Designing a helical minibinder against an HNH endonuclease motif protein

The chemical problem is to cover exposed hydrophobic side chains while satisfying the charges and backbone groups that lie among them. The site belongs to an HNH endonuclease signature motif containing protein from Enterobacteriaceae, shown here as what may be a single domain.

Target: MQARIGQGNFRAECLRLYPAGPVTGITFQPLLRASHIKPWSACQTAKERLDPHNGLMLAAHIDTLFDSGWISFANEGDILISNHLDFVTCDKLNLPERIIALPKSSYNYLQWHREYIFKG

Starting binder: QSAAFEIFFELLRTSSSRRARRFFWFLLQQAAQFRERARRASNPEERRRAASELRSYLSRQMRRFRRSEEEESQ

Predicted complex (target, then binder):
């Protein structure tokens, strides 16, 4: 087997880490986006931009919530919800209380997202 | 005031309703976020403001939840 698969292809690398979307459990990959945790424009190096640990496989509506800072994630997988988003909306969206524990290599990116993107 | 919140939280926590238990989890997370802000505050006025905001927030969320439960049961 070839040892090099999907290098330089951010989406392919993220799919290896997340064969199912960690929030929705969706396995139908066309419904999932490879979303940057620390936004591409905020990354200081090409290494950060291409690092699959700076990515999550998210369904489009979850990606919208995450990119705009209405939700974020704790390292252990708890979903953090902005206090500007009410419970009825969260309940209708069927957001889980927590997802799988996220890889340690993602922790610095997640901390950046919690600090600079998440609306609190 | 504090005792009323504790009684209400316990009713939610022990409820057989999945929706009520999800609301309890939501409130716990929100309270934790407000308390973290208070912990980071460097002056007493900011800490008092954060505590007051938490109490107001919880009261609003509890009223909205009760109203939504009444509408759902009708």
């Amino acid at each position: 087997m070839q040892a090099r698969i999907g290098q330089g292809n951010f989406r392919a690398e993220c799919l290896r880490l997340y064969p199912a979307g960690p929030v929705t459990g969706i396995t139908f990959q066309p419904l999932l986006r490879a979303s940057h945790i620390k936004p591409w424009s905020a990354c200081q190096t090409a290494k950060e931009r291409l690092d699959p640990h700076n990515g999550l496989m998210l369904a489009a509506h979850i990606d919208t919530l995450f990119d705009s800072g209405w939700i974020s994630f704790a390292n252990e997988g708890d979903i953090l919800i902005s206090n500007h988003l009410d419970f009825v909306t969260c309940d209708k969206l069927n957001l889980p209380e927590r997802i799988i524990a996220l890889p340690k290599s993602s922790y610095n990116y997640l901390q950046w997202h919690r600090e600079y993107i998440f609306k609190g | 005031q504090s005792a009323a919140f504790e009684i209400f939280f316990e009713l939610l926590r022990t409820s057989s309703s999945r929706r009520a238990r999800r609301f309890f989890w939501f409130l716990l997370q929100q309270a934790a976020q407000f308390r973290e802000r208070a912990r980071r505050a460097s002056n007493p006025e900011e800490r008092r403001r954060a505590a007051s905001e938490l109490r107001s927030y919880l009261s609003r969320q509890m009223r909205r939840f009760r109203r939504s439960e009444e509408e759902e049961s009708q």

The binder has 74 residues, and every residue below with a higher number belongs to the target. Its helices 2 and 3 face a target helix bearing F87 and D91, a strand bearing I79 and I81, and the loop between them. Nothing here is measured: the structures are predicted, and each effect on binding is a computational judgment of the modelled interface. Each trial is compared with the working design, the best so far.

1. Q: What does R19->E/R22->M/F23->H do in helix 2?
A: It is computed to be strongly unfavorable, with no reliable binding pose. All three original residues pack on the target's F87, and both arginines form salt bridges with D91. Removing both positive charges and placing an acid near D91 probably costs much, though the three mutations cannot be separated.

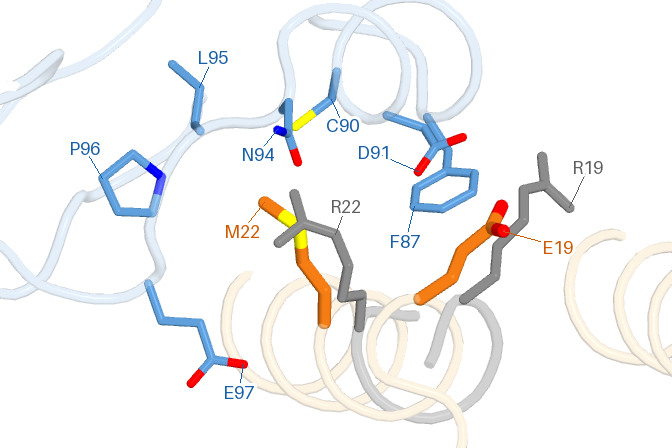
R22->M and R19->E near target F87, D91 and L95, with old side chains gray, new ones orange and target residues blue. Dashes in these pictures mark polar contacts in a single prediction; the discussion ignores those that don't recur across predictions.

2. Q: How does W25->Y/F34->Q/F65->Y fare across both helices?
A: The computed effect is unfavorable. Y25 keeps tryptophan's contact with E97 but not with I81, and Q34 gives up the packing on N83. Y65 still meets F87. New helix 3 contacts with D86 and F87 apparently fail to offset the lost packing and Q29's lost hydrogen bond to I81.

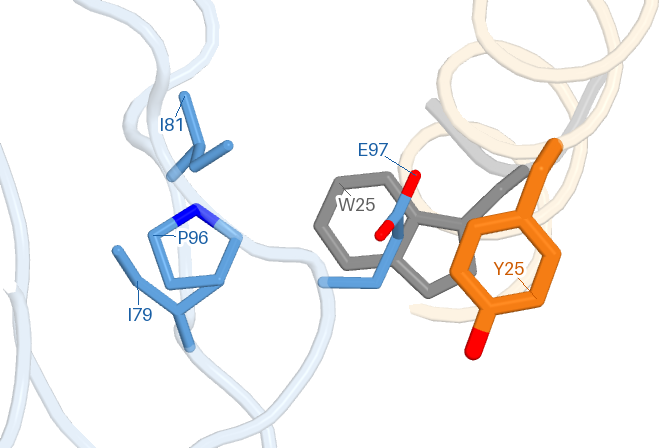
W25->Y near target I79, I81 and E97.

3. Q: What follows from Q1->I/Q61->N, at the N-terminus and in helix 3?
A: The pair is computed to be neutral. Position 1 stays off the target. Q61 only grazes F87, whereas the shorter N61 hydrogen-bonds to its backbone. Y57 gains a bond to the L85 backbone and R64 a salt bridge with D86, while W25 leaves I81. Extra polar contacts do not guarantee a gain.

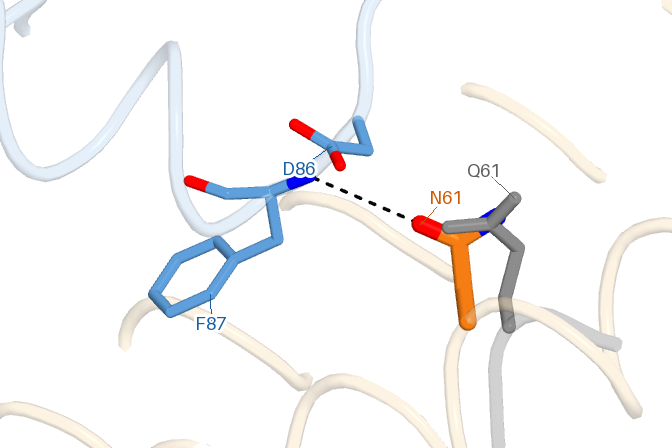
Q61->N beside target D86 and F87.

4. Q: What is the effect of R19->Q/Q30->M in helix 2?
A: It is computed to be unfavorable. Q19 still packs on F87, but the salt bridge to D91 becomes an ordinary hydrogen bond. M30 lies against I81, S82 and N83, yet cannot reproduce glutamine's hydrogen bond to the I81 backbone. Either polar loss could account for the result.

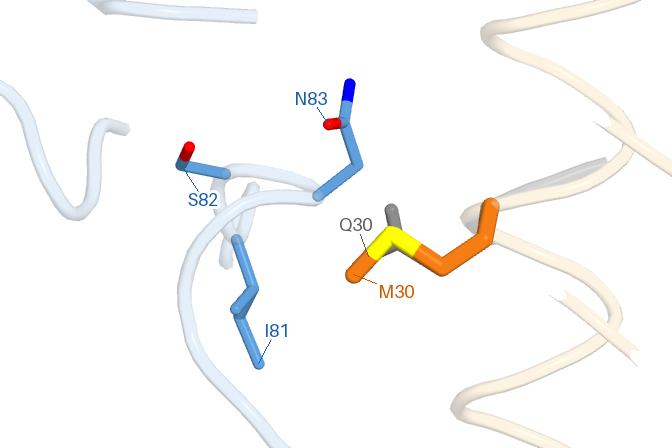
Q30->M beside target I81, S82 and N83.

5. Q: How does L28->M/L54->M/S68->D compare, spanning helices 2 and 3?
A: This set is computed to be favorable and becomes the working design. Positions 28 and 54 make no lasting target contact before or after, and D68, like serine, only brushes V88. The contacts do not explain the gain.

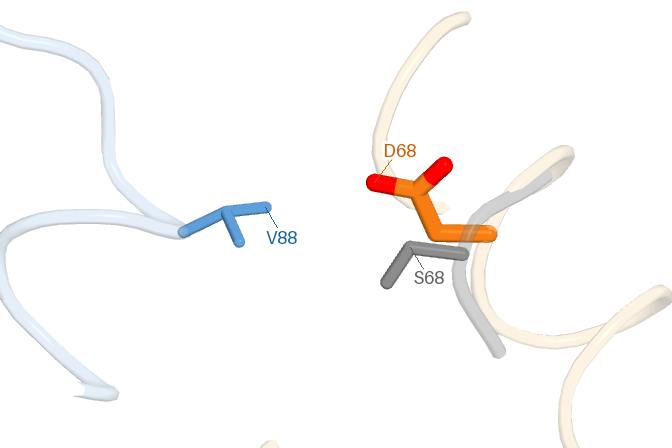
S68->D near target V88.

6. Q: What happens with R18->Y/F23->H/F26->Y in helix 2?
A: The computed outcome is strongly unfavorable. Y18 loses arginine's hydrogen bond to N94. H23 still touches F87, and Y26 exchanges packing on C90 for a hydrogen bond to the L85 backbone. F65 also parts from F87. More polar rings may suit this hydrophobic patch poorly.

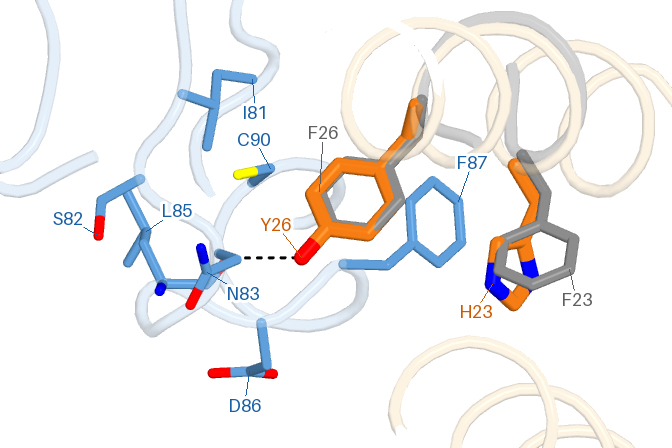
F26->Y and F23->H near target I81, L85, F87 and C90.

7. Q: What does R22->W/Q33->N/D68->L do across the two helices?
A: It is computed to be unfavorable. W22 spreads over I81, F87, C90, L95 and P96, and L68 packs on F87 and D91. However, position 22 loses its salt bridge to D91, and the shorter N33 no longer bonds to the I81 backbone. The added hydrophobic contact seems not to repay these losses.

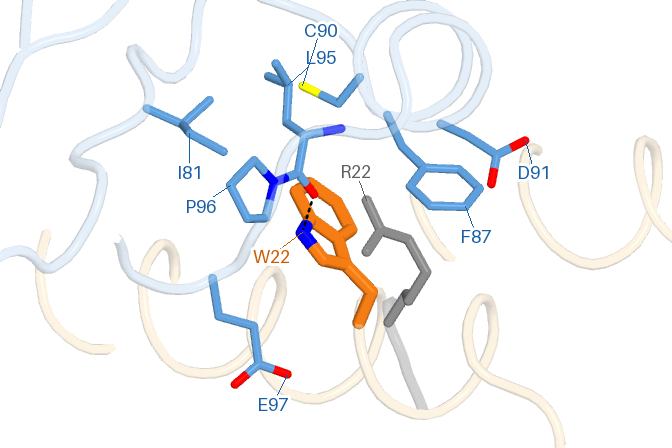
R22->W near target I81, F87, C90, D91 and L95.

8. Q: How does F23->L/W25->R fare in helix 2?
A: A strongly unfavorable effect is computed. L23 still packs on F87, but without an aromatic face. R25 trades packing on I79 and I81 for a salt bridge with E97, and binder hydrogen bonds to N94 and L95 disappear. This trial alone cannot divide the cost between the mutations.

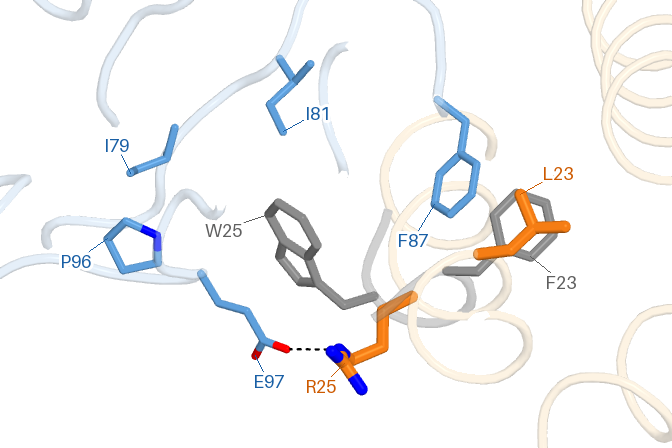
W25->R and F23->L near target I79, I81, F87 and E97.

9. Q: What comes of Q29->K/Q61->N, one in each helix?
A: The pair is computed to be favorable and joins the working design. K29 keeps the hydrogen bond to the I79 backbone but stops packing on L80. N61 packs on D86 and bonds to the F87 backbone, where Q61 had no stable contact. Q30 gains a bond to N83, Y57 one to the L85 backbone, and R64 a salt bridge with D86, while contacts at N94 and L95 and between W25 and I79 fade. Q61->N brought similar helix 3 contacts without a gain in trial 3, so K29 or the changed background may matter.

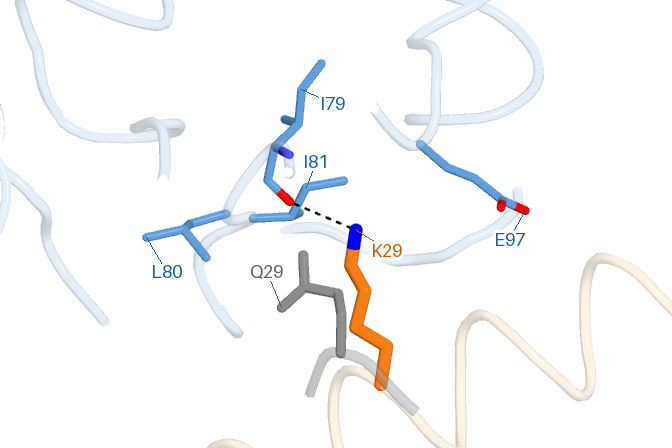
Q29->K near target I79, L80 and I81.

10. Q: What is the result of F23->L/A31->I/Q33->S in helix 2?
A: It is computed to be strongly unfavorable. L23 still meets F87, position 31 stays off the target, and S33 keeps the I81 backbone bond but loses the one to N83. The binder shifts: R22 gains contacts with D91 and N94, while F26 leaves I81 and Y57 leaves N83 and L85. The mutation shared with trial 8, F23->L, is a plausible contributor.

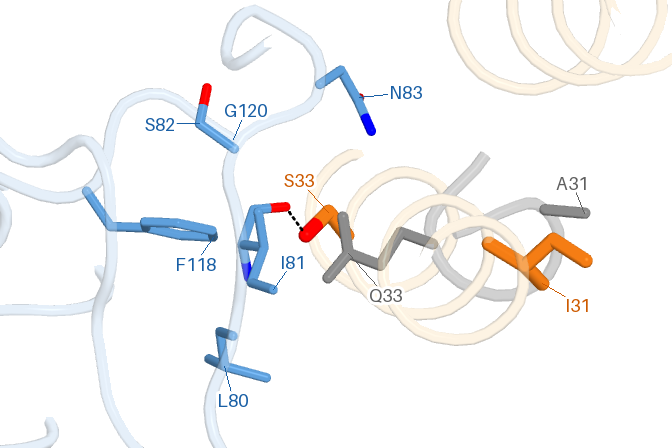
Q33->S and A31->I near target I81, N83 and F118.

11. Q: How does R18->P/W25->R compare in helix 2?
A: The computed effect is neutral, and the working design stays. Neither original residue now holds a steady target contact, and P18 makes none. R25 pairs with E97 and K29 bonds to its backbone, while Q30 loses its bond to N83. Tolerance of R25 points toward F23->L as the trouble in trial 8, although W25 still touched the target then.

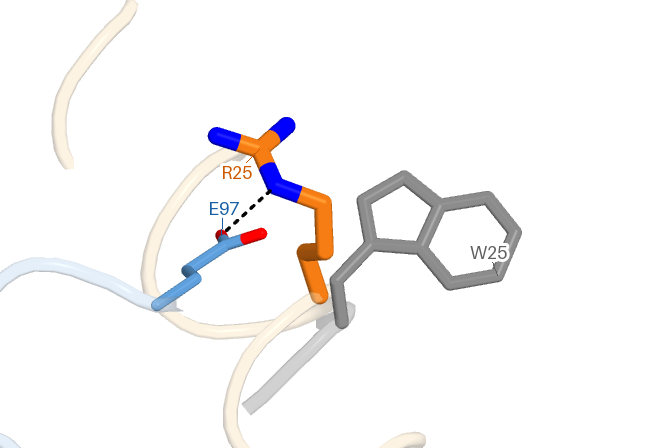
W25->R beside target E97.

12. Q: What does adding two hydroxyls with F23->Y/F65->Y do?
A: It is computed to be strongly unfavorable, leaving no dependable pose. Both phenylalanines pack on F87 in the working design. Y65 preserved that contact in trial 2, so a poorly accommodated hydroxyl at position 23 is the likelier cause.

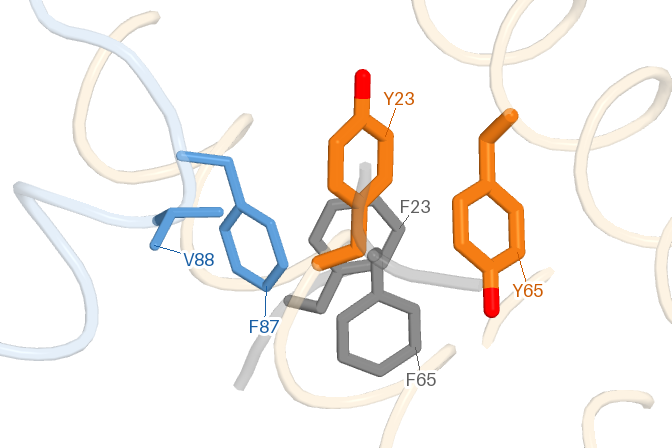
F23->Y and F65->Y near target F87 and V88.

13. Q: What happens when F23->L/Q30->N trims two helix 2 side chains?
A: The change is computed to be strongly unfavorable. L23 again touches F87, but N30 loses glutamine's bonds to the I81 backbone and N83, apparently falling short by one methylene. Y57 also loses its bond to L85.

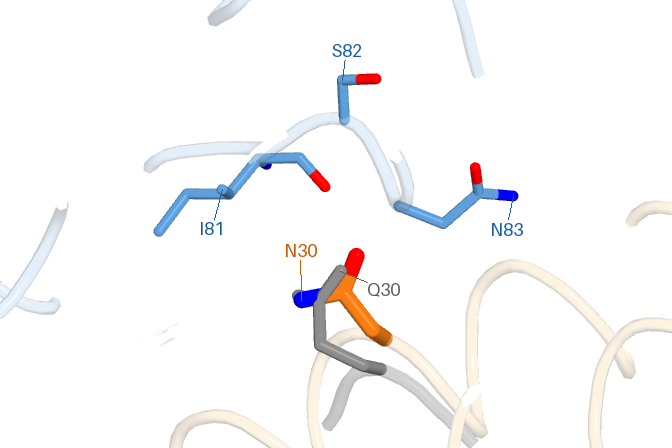
Q30->N beside target I81, S82 and N83.

14. Q: How does R19->Q/R22->L/F34->M fare along helix 2?
A: The computed result is strongly unfavorable, and the binder cannot be placed with confidence. Both salt bridges to D91 are removed, along with the ring that packs on N83. Trial 4 kept a pose with Q19, suggesting that losing the second arginine or F34 adds to the damage.

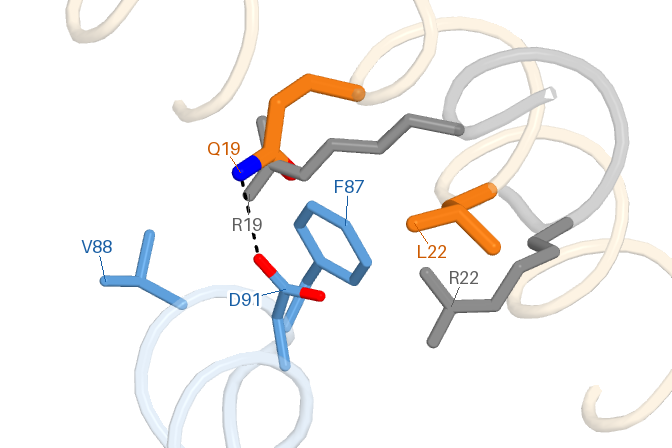
R19->Q and R22->L near target F87, V88 and D91.

15. Q: What follows from F26->S/Q30->R/Q33->L in helix 2?
A: This set is computed to be strongly unfavorable, with no trustworthy pose. F26 covers I81, D86, F87 and C90, far more than serine could. Both glutamines bond to the I81 backbone and N83, which leucine's side chain cannot do and arginine may be too long to do.

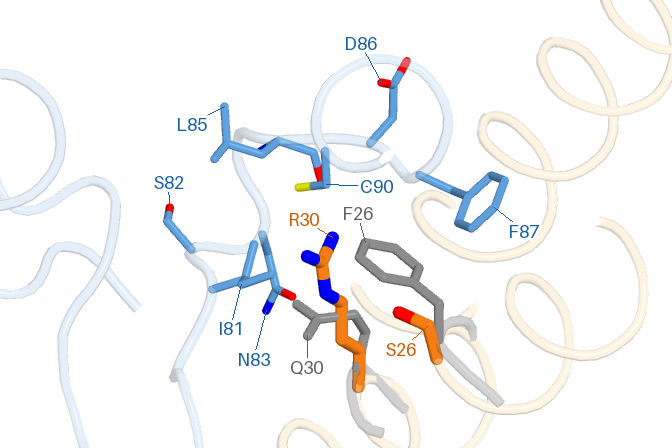
F26->S and Q30->R, laid onto the working design's pose, near target I81, N83 and F87.

16. Q: What is the effect of F23->D/D68->E, one in each helix?
A: It is computed to be strongly unfavorable, and no convincing pose emerges. In the working design, D68 packs on V88 and forms a salt bridge with K92. Glutamate preserves that charge, so replacing the ring against F87 with an acid is the more probable cause.

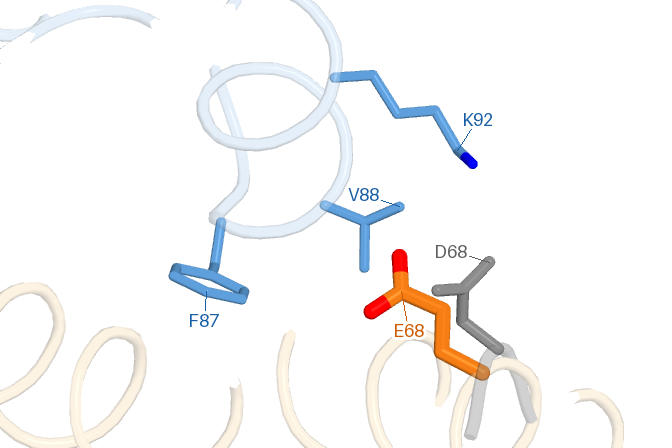
D68->E, laid onto the working design's pose, near target F87, V88 and K92.

17. Q: How does R22->N/F23->Y fare at adjacent helix 2 positions?
A: The pair is computed to be strongly unfavorable, again without a reliable pose. Both original residues pack on F87, and asparagine lacks the charge for R22's salt bridge with D91. Y23 accompanied the same loss of pose in trial 12, so either mutation may contribute.

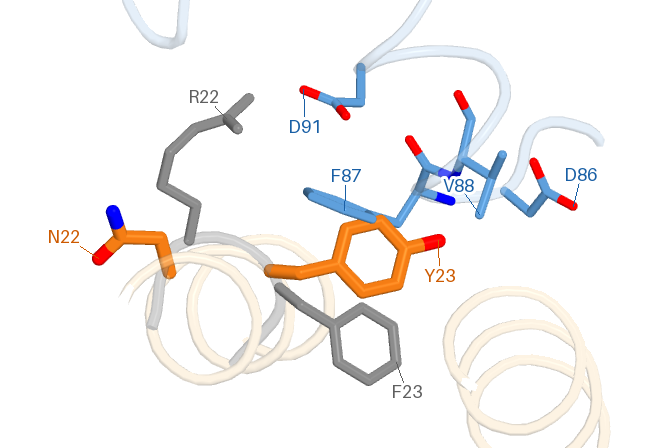
R22->N and F23->Y, laid onto the working design's pose, near target D86, F87 and D91.

The best design overall carries L28->M/Q29->K/L54->M/Q61->N/S68->D, from trials 5 and 9. It is computed to be favorable relative to the start, and its interface is predicted with confidence.

Final binder: QSAAFEIFFELLRTSSSRRARRFFWFLMKQAAQFRERARRASNPEERRRAASEMRSYLSRNMRRFRRDEEEESQ

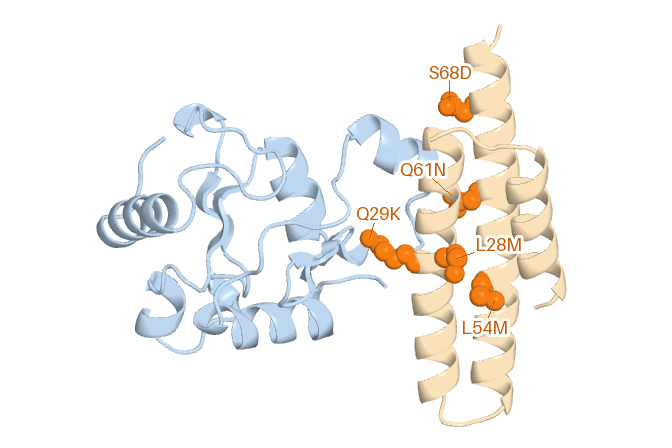
The whole final complex, with the target pale blue, the binder pale orange and side chains that differ from the start as orange spheres.

The predictions favor a binder that surrounds the target's F87 with phenylalanines at positions 23, 26 and 65, and with arginines at 19 and 22 that also pair with D91. Position 23 looks least forgiving: every variant with H, L, Y or D there is computed to be strongly unfavorable, though none changes it alone.

Along the target's strand and loop, the predictions favor glutamines at 30 and 33, long enough to bond to both the I81 backbone and N83, with K29 reaching the I79 backbone and F34 packing on N83. On helix 3, the preferred design uses Y57 and N61 for backbone hydrogen bonds, R64 against D86, and D68 against K92. Positions 18 and 25 appear more tolerant in that design. The changes to avoid are making the rings around F87 smaller or more polar, removing the positive charges beside D91, and shortening the glutamines or exchanging them for hydrophobic side chains.